# Side-chain changes in a minibinder designed against TniQ

The target is TniQ from Cupriavidus, possibly a single domain of the protein: MQHEPCCPEGVRPWPVAPRPFDDEAFGGWLGRLAARYQISVEQLWQIGGLGAYPALTNAGWLPFPPMNEQALCRLACLTHVGIQRLEALQTPTAWVSDRDQLPYCFECLLLNPVDVSSPRWKRDWLDPRTAVCQVPGHRMNTLAPCRLRICRNLTAVLWKVRKRQRRSS

The starting design is a three-helix minibinder of 74 residues: NLSKIFVDILLEDYGFDIDDLIEYYEEMAEQMKKDIKKFGDGDEDKEDKEEAKQLLKDYEELLEYLKKKKKEQQ

Modelled complex:
Amino acid sequence: MQHEPCCPEGVRPWPVAPRPFDDEAFGGWLGRLAARYQISVEQLWQIGGLGAYPALTNAGWLPFPPMNEQALCRLACLTHVGIQRLEALQTPTAWVSDRDQLPYCFECLLLNPVDVSSPRWKRDWLDPRTAVCQVPGHRMNTLAPCRLRICRNLTAVLWKVRKRQRRSS
Amino acid sequence: NLSKIFVDILLEDYGFDIDDLIEYYEEMAEQMKKDIKKFGDGDEDKEDKEEAKQLLKDYEELLEYLKKKKKEQQ
Repeated sequence: MQHEPCCPEGVRPWPVAPRPFDDEAFGGWLGRLAARYQISVEQLWQIGGLGAYPALTNAGWLPFPPMNEQALCRLACLTHVGIQRLEALQTPTAWVSDRDQLPYCFECLLLNPVDVSSPRWKRDWLDPRTAVCQVPGHRMNTLAPCRLRICRNLTAVLWKVRKRQRRSS
Repeated sequence: NLSKIFVDILLEDYGFDIDDLIEYYEEMAEQMKKDIKKFGDGDEDKEDKEEAKQLLKDYEELLEYLKKKKKEQQ
């Protein structure tokens, strides 16, 4: 049995937990994880016993607010991801509040992923100072928070993004 | 219904406080009501609006279930 320094007593890791990519948005990773179980991010959070689920009244789960240390340690145990790696994935508080649009790059997300089997939301897309995706050099696409809030996990988001792209001829 | 089964698991197996769950789903329903107003009636919004309305209905049914369950415990 592997012991994590801050692993709470009686925590049993989830049977499947994909590892986060180095450039991945924390909320996007949670969305991928929830998709593996065909549940919502909030259901994943609740089953994980991670405490109060951050309110979704702001922009939703993609710009997920920074976790407290206790919840982060528990998540590290549940997923076998080192706590330092999870800390590095956290979205700065300044990027979370007052969001009226969620930026993404369609090409990076769906056409040219680093891992063709695992599309992911990049952490840097959430930086309000980023107006252009560096590769391919195009302005960011946007997703309204109200559309995110009807998506239970990342698979639902990908479907919605694909559908919107097809309608943009 | 899977939503009711899920909430029963949270209450019975995970020790969630029923008042906290009621408050949580009240907040979700209220946010969904606000979101529904943001969708138009055009083709690109119509499907999303229906998804939002269905989700609101699901939250309201779950709230009714939770409030009934709380009343039965008293």

The site has two chemically different regions. In one, the target's polar E42, Q43 and Q46 lie beside the hydrophobic I47, Y53 and L56, facing binder helices 1 and 2. In the other, the target's C146 and I150 sit among the basic R147, R149, K160, K163, R164 and R167, facing the end of helix 2 and the acidic start of helix 3.

All structures and binding outcomes described here are computed, and no measured affinity supports them. Each design is made from, and compared with, the best one so far, called the baseline. Mutated positions always belong to the binder.

## Design 1: F39→Y

F39→Y is disfavored by the calculation. In the loop after helix 2, F39 rests against the target's C146 and R147. Tyrosine keeps this packing and adds a hydrogen bond to the C146 backbone, while elsewhere binder Y24 loses its hydrogen bond to target E42. The local contacts do not explain the decline, though the distant loss may contribute. The mutation is dropped.

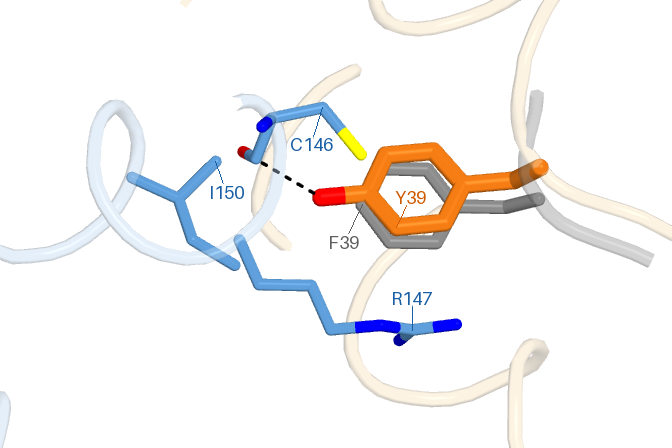
F39→Y beside target C146, R147 and I150, with the old side chain in gray, the new one in orange and target residues in blue. Dashes in these pictures mark polar contacts in a single prediction; only those that persist from model to model count as bonds in the text.

## Design 2: D35→A

With D35→A, predicted affinity decreases sharply. The aspartate on helix 2 packs against target C146 and forms a salt bridge with R149. The alanine design yields no reliable model of the complex, so its contacts cannot be described. A methyl group cannot pair with arginine, which suggests that the charge pair helps to locate the binder. D35 stays.

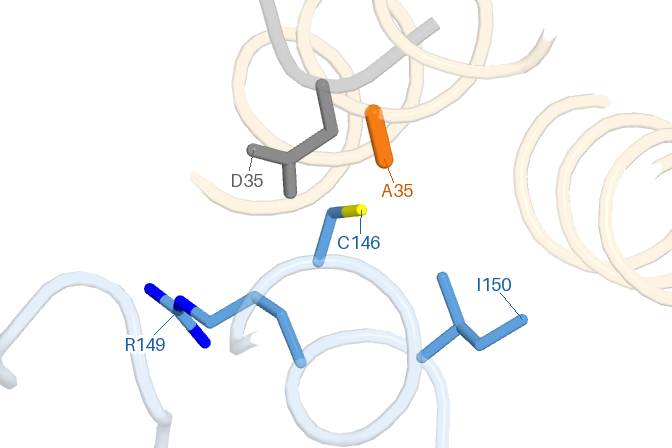
D35→A near target C146, R149 and I150.

## Design 3: Y24→H

Y24→H gives a better predicted binder. On helix 2, the tyrosine hydrogen-bonds to target E42 and lies against E42 and Y53. Histidine preserves these interactions and also bonds to Q46. Its compact ring, whose nitrogens can donate or accept hydrogen bonds, appears well suited to a space between an acid and an amide. In addition, binder M28 now touches target E42, and binder E47 pairs with target R167. This design becomes the baseline.

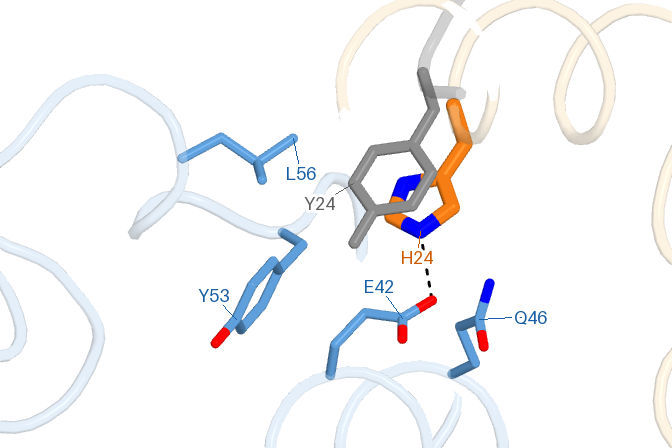
Y24→H among target E42, Q46, Y53 and L56.

## Design 4: M28→E

M28→E is predicted to be severely damaging. One helical turn beyond H24, the methionine lies across the target's E42 and L56. Glutamate gives up that packing and puts a negative charge close to E42. The lost hydrophobic contact, together with repulsion, is a plausible cause in this background. Methionine is retained.

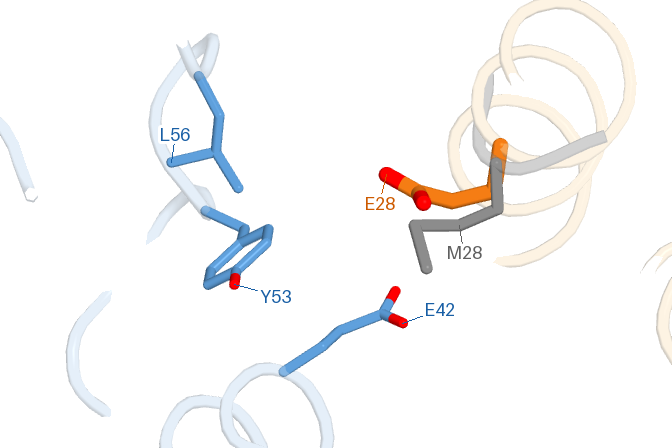
M28→E near target E42, Y53 and L56.

## Design 5: F6→Y, Y25→F and D48→N

Together, F6→Y, Y25→F and D48→N leave predicted affinity essentially unchanged. On helix 1, Y6 keeps the packing against target Q43 and I47 and adds a hydrogen bond to Q46. Position 25 only grazes the target with either ring. On helix 3, N48 stays against target I150 but trades salt bridges with R147 and K160 for a hydrogen bond to K160. Binder Y59 also gains a bond to target E42. Gains and losses may cancel, and the baseline stands.

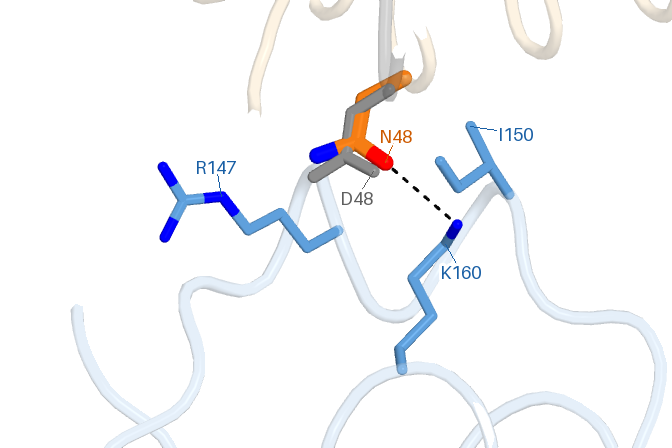
D48→N beside target R147, I150 and K160.

## Design 6: E27→A

E27→A is predicted to be tolerated. This helix 2 position only brushes target L56, whether as glutamate or alanine, so the carboxylate seems to add little to the interface. The mutation is not kept.

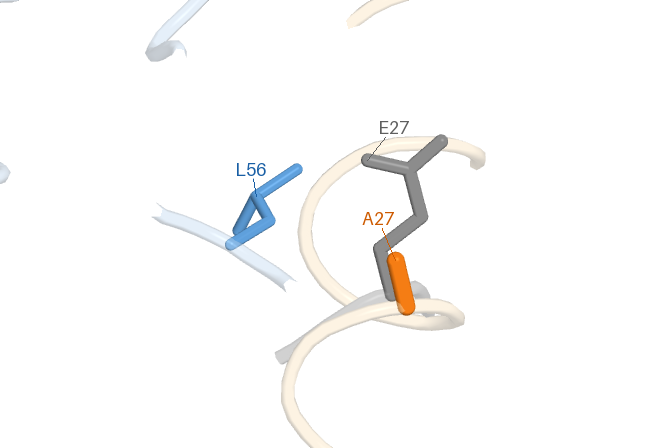
E27→A next to target L56.

## Design 7: Q31→E, D43→G and E51→Q

The combination of Q31→E, D43→G and E51→Q is neither favored nor disfavored by the calculation. Residue 31, on helix 2, shifts its contact from target R149 to T57. Residue 43 remains at the fringe, near target R167. On helix 3, Q51 still packs against target I150, and replaces the salt bridge to K160 with hydrogen bonds to K160 and the I150 backbone. A neutral amide therefore seems adequate there. None is carried forward.

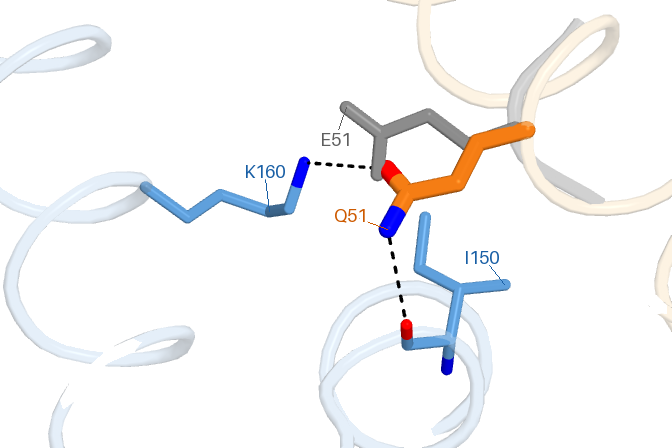
E51→Q beside target I150 and K160.

## Design 8: I9→F, Y14→V and F16→Y

The set I9→F, Y14→V and F16→Y is predicted to be advantageous. On helix 1, I9 has no lasting contact with the target, whereas the larger phenylalanine reaches I47. Valine at 14 maintains the contact that tyrosine makes with that same target residue. In the following loop, F16 merely leans on target Q46, while Y16 hydrogen-bonds to its side chain and backbone and also packs against G49. Binder Y25 settles against target E42 as well.

Fuller burial of target I47 and new polar bonds at Q46 are both reasonable explanations, but no mutation can be credited separately. All three enter the baseline.

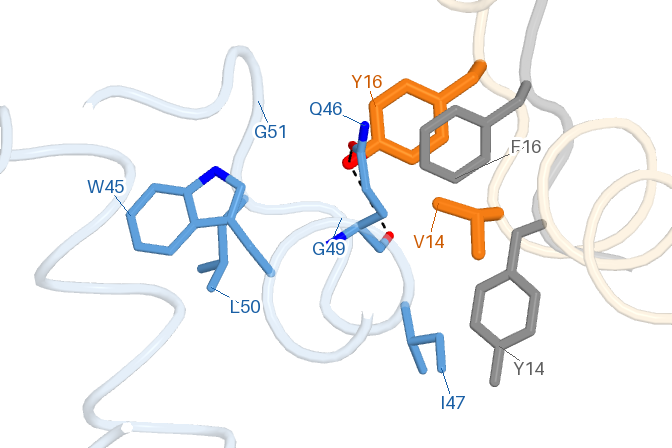
F16→Y and Y14→V with target W45, Q46, I47, G49, L50 and G51.

## Design 9: K4→A, E27→A and F39→Y

With K4→A, E27→A and F39→Y, predicted affinity holds about level. Position 4 makes no persistent target contact in either form. A27 packs against target L56, and Y39 again bonds to the C146 backbone. Binder E44 loses its salt bridge to target R147 and its packing on R147 and R164, but gains a backbone hydrogen bond to R167. These exchanges bring no net benefit and are not adopted.

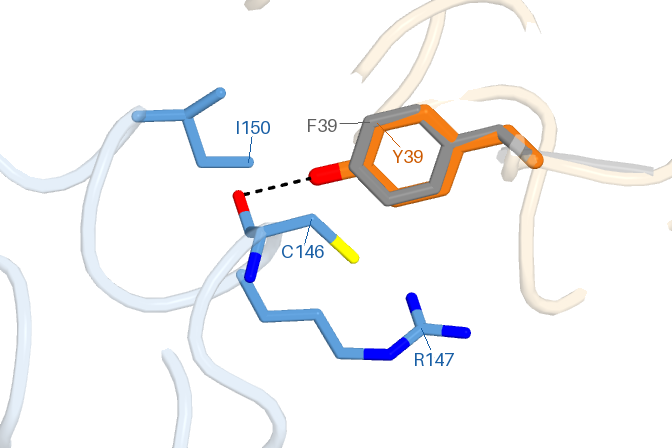
F39→Y with target C146, R147 and I150.

## Design 10: N1→S, F39→Y and E51→A

N1→S, F39→Y and E51→A produce a comparable predicted binder. The N-terminal residue stays clear of the target, and Y39 makes its usual bond to the target's C146 backbone. A51 still touches target I150 but cannot pair with K160, while binder M32 moves from I150 to R149. The salt bridge from position 51 looks dispensable, perhaps because binder D48 is also placed to serve K160. The baseline is unchanged.

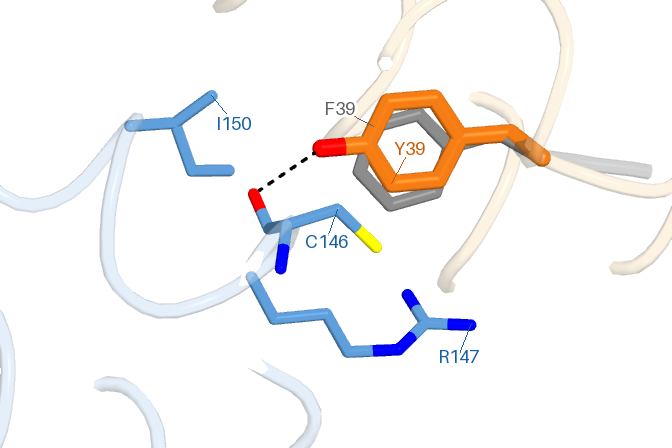
F39→Y near target C146, R147 and I150.

## Design 11: M28→E

On the present baseline, M28→E is predicted to be tolerated, in contrast to design 4. The glutamate again approaches the like charge of target E42, but now keeps the packing against L56. Binder Y16 and H24 lose hydrogen bonds to target Q46, and Y25 switches its bond from E42 to Q46. The mutations from design 8 may hold this region firmly enough to absorb an awkward charge. With nothing gained, M28 remains.

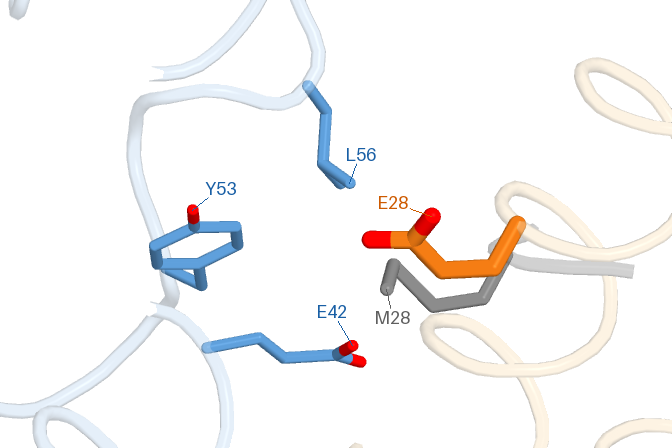
M28→E beside target E42, Y53 and L56.

## Design 12: H24→Y

The reversion H24→Y gives a poorer predicted binder. Tyrosine packs against the target's E42, Y53 and L56 but makes neither of histidine's hydrogen bonds, to E42 and Q46. Binder Y16 also loses its bond to the Q46 side chain, although Y25 gains one. Histidine is thus preferred in both backgrounds, apparently because polar fit matters more here than a larger ring. H24 is kept.

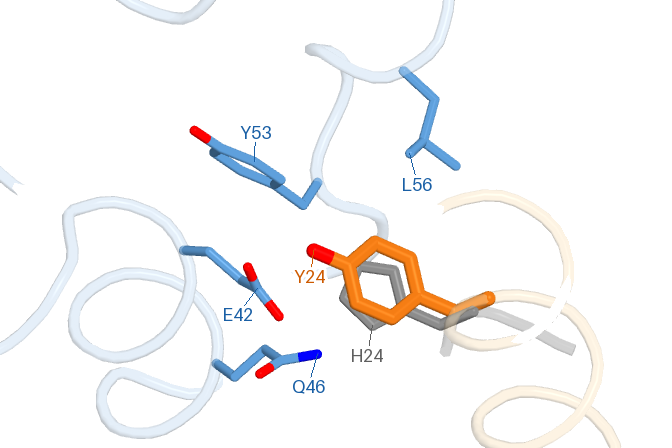
H24→Y among target E42, Q46, Y53 and L56.

## Design 13: K70→Y

K70→Y has no appreciable effect on predicted affinity. The position lies near the end of helix 3, and neither residue engages the target, so the added ring has no partner there. It is not retained.

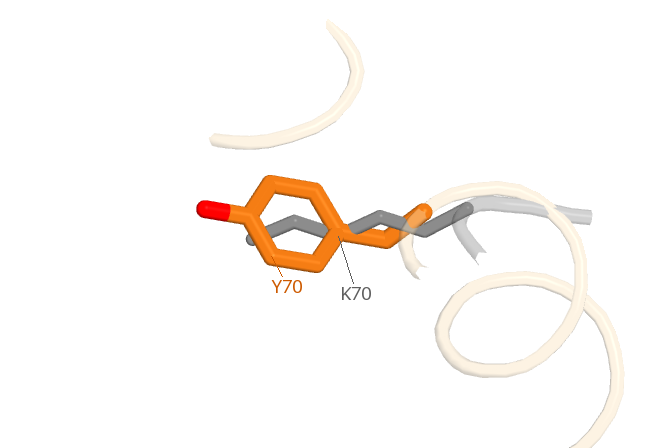
K70→Y, with no target residue close enough to be drawn.

## Design 14: D13→E, D19→A and E51→A

The calculation is indifferent to D13→E, D19→A and E51→A in combination. Positions 13 and 19, on helices 1 and 2, form no stable target contacts before or after. A51 again keeps target I150 and gives up the bridge to K160. Binder M32 leaves target I150, and H24 picks up L56. The charge at 51 once more seems optional, and the baseline stays.

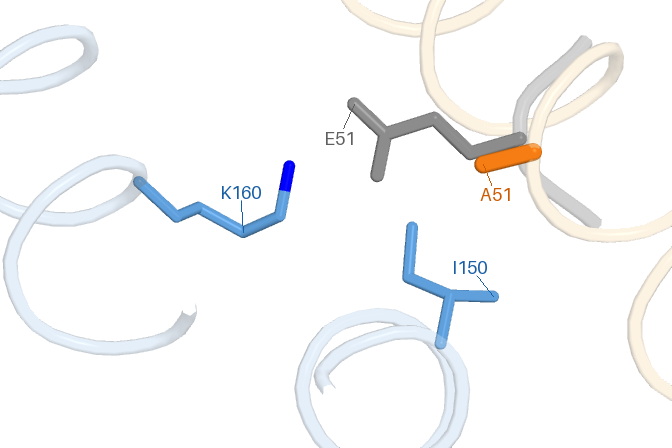
E51→A beside target I150 and K160.

## Design 15: F6→W, L10→K and E51→A

F6→W, L10→K and E51→A are strongly disfavored by the calculation. In the baseline, F6 covers target Q43 and I47, and L10 covers Q46 and I47. Neither W6 nor K10 holds a steady contact, and binder Y16 loses its hydrogen bonds to target Q46 and its packing on G49. A51 remains against target I150.

Because E51→A is tolerated in designs 10 and 14, the helix 1 mutations are the likely cause. Tryptophan may be too bulky, and lysine brings charge to a hydrophobic patch, but their effects cannot be separated. The set is discarded.

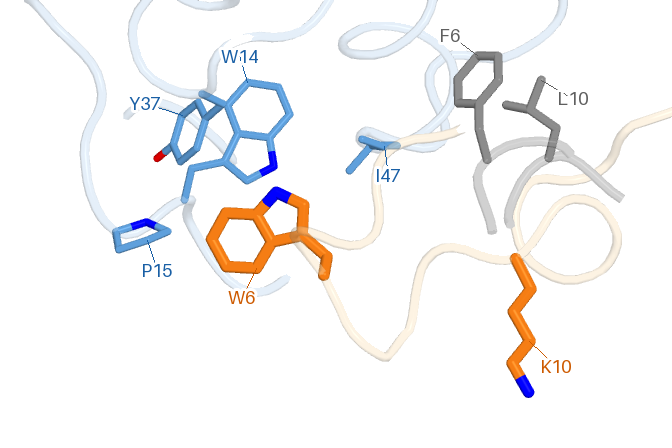
F6→W and L10→K with target W14, P15, Y37 and I47, the old binder being laid onto the new pose.

## Design 16: F39→Y

Alone on this baseline, F39→Y leaves predicted affinity about the same. The ring still packs against target C146 and R147 and adds the backbone bond to C146, while contacts from binder F6, Y16, Y25 and Y59 rearrange around target E42 and Q46. The extra bond never accompanies an improvement, possibly because it only replaces bonds to water. F39 stays.

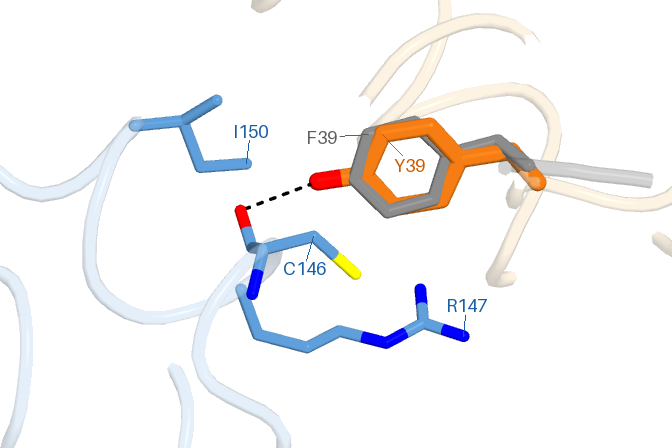
F39→Y against target C146, R147 and I150.

## Design 17: Y25→D, D43→E and D45→E

Y25→D, D43→E and D45→E are predicted to be jointly tolerated. Aspartate at 25 replaces tyrosine's hydrogen bond and packing on target E42 with a nearby like charge. On helix 3, E43 loses a marginal contact with target R167, and E45 loses the salt bridge to R147. Binder Y59 now bonds to and packs against target E42, which may compensate, although the contacts do not fully explain why these losses cost so little. None is adopted.

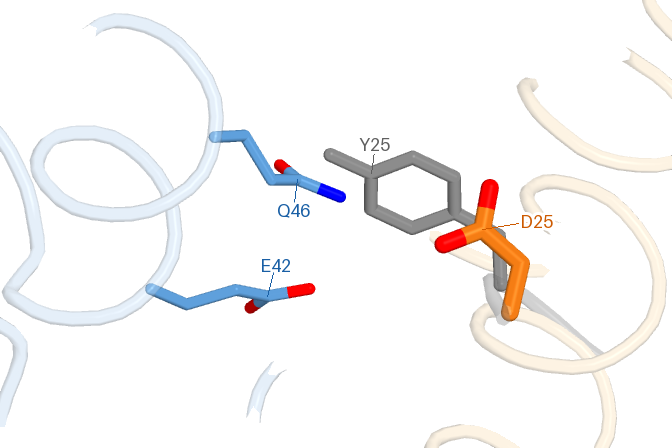
Y25→D near target E42 and Q46.

## Design 18: E27→A

E27→A again yields an equivalent predicted binder. Alanine packs against target L56, which glutamate only skims, but so small a contact presumably adds little. The baseline is retained.

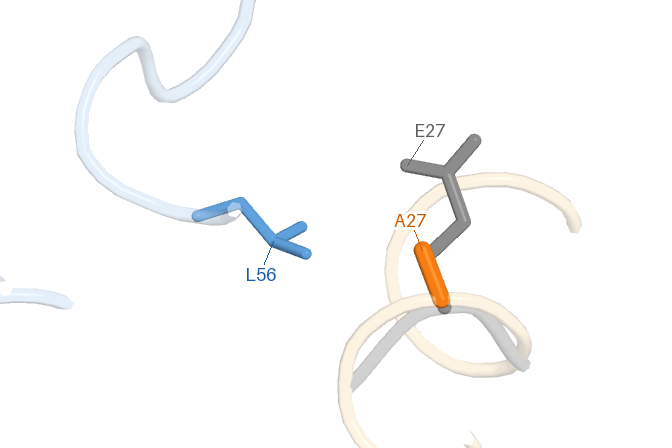
E27→A beside target L56.

## The resulting binder and what the target prefers

The best design overall is design 8, which carries I9→F, Y14→V, F16→Y and Y24→H: NLSKIFVDFLLEDVGYDIDDLIEHYEEMAEQMKKDIKKFGDGDEDKEDKEEAKQLLKDYEELLEYLKKKKKEQQ

It is a far better predicted binder than the starting design, and its interface is modelled with confidence.

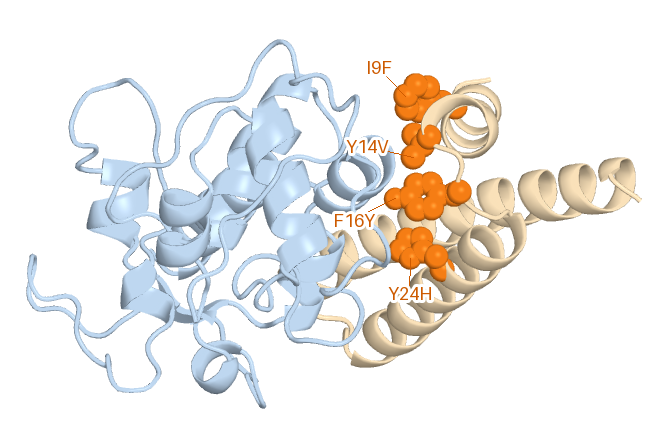
The final complex, with the target in pale blue, the binder in pale orange and side chains that differ from the start as orange spheres.

Around target I47, the predictions favor a hydrophobic cluster of binder F6, F9, L10 and V14, with Y16 hydrogen-bonding to target Q46. The support for F9, V14 and Y16 is collective. At binder position 24, histidine is preferred to tyrosine, apparently because it links target E42 and Q46. Methionine at 28, against target L56, is the safer choice, since the predicted cost of glutamate ranges from severe to negligible with the background.

In the basic region, the predictions favor keeping binder D35 opposite target R149, with phenylalanine sufficient at 39 beside target C146 and R147. Binder M32 and L55 cover target I150, and E44, D45, E47, D48 and E51 meet the surrounding arginines and lysines. The salt bridges from positions 45, 48 and 51 can each be lost without clear penalty in the combinations tried, and changes away from the interface offer no predicted gain.

The changes to avoid, according to the predictions, are shortening D35 to alanine, restoring tyrosine at 24, and introducing tryptophan at 6 together with lysine at 10. An acid at 28 remains a risk.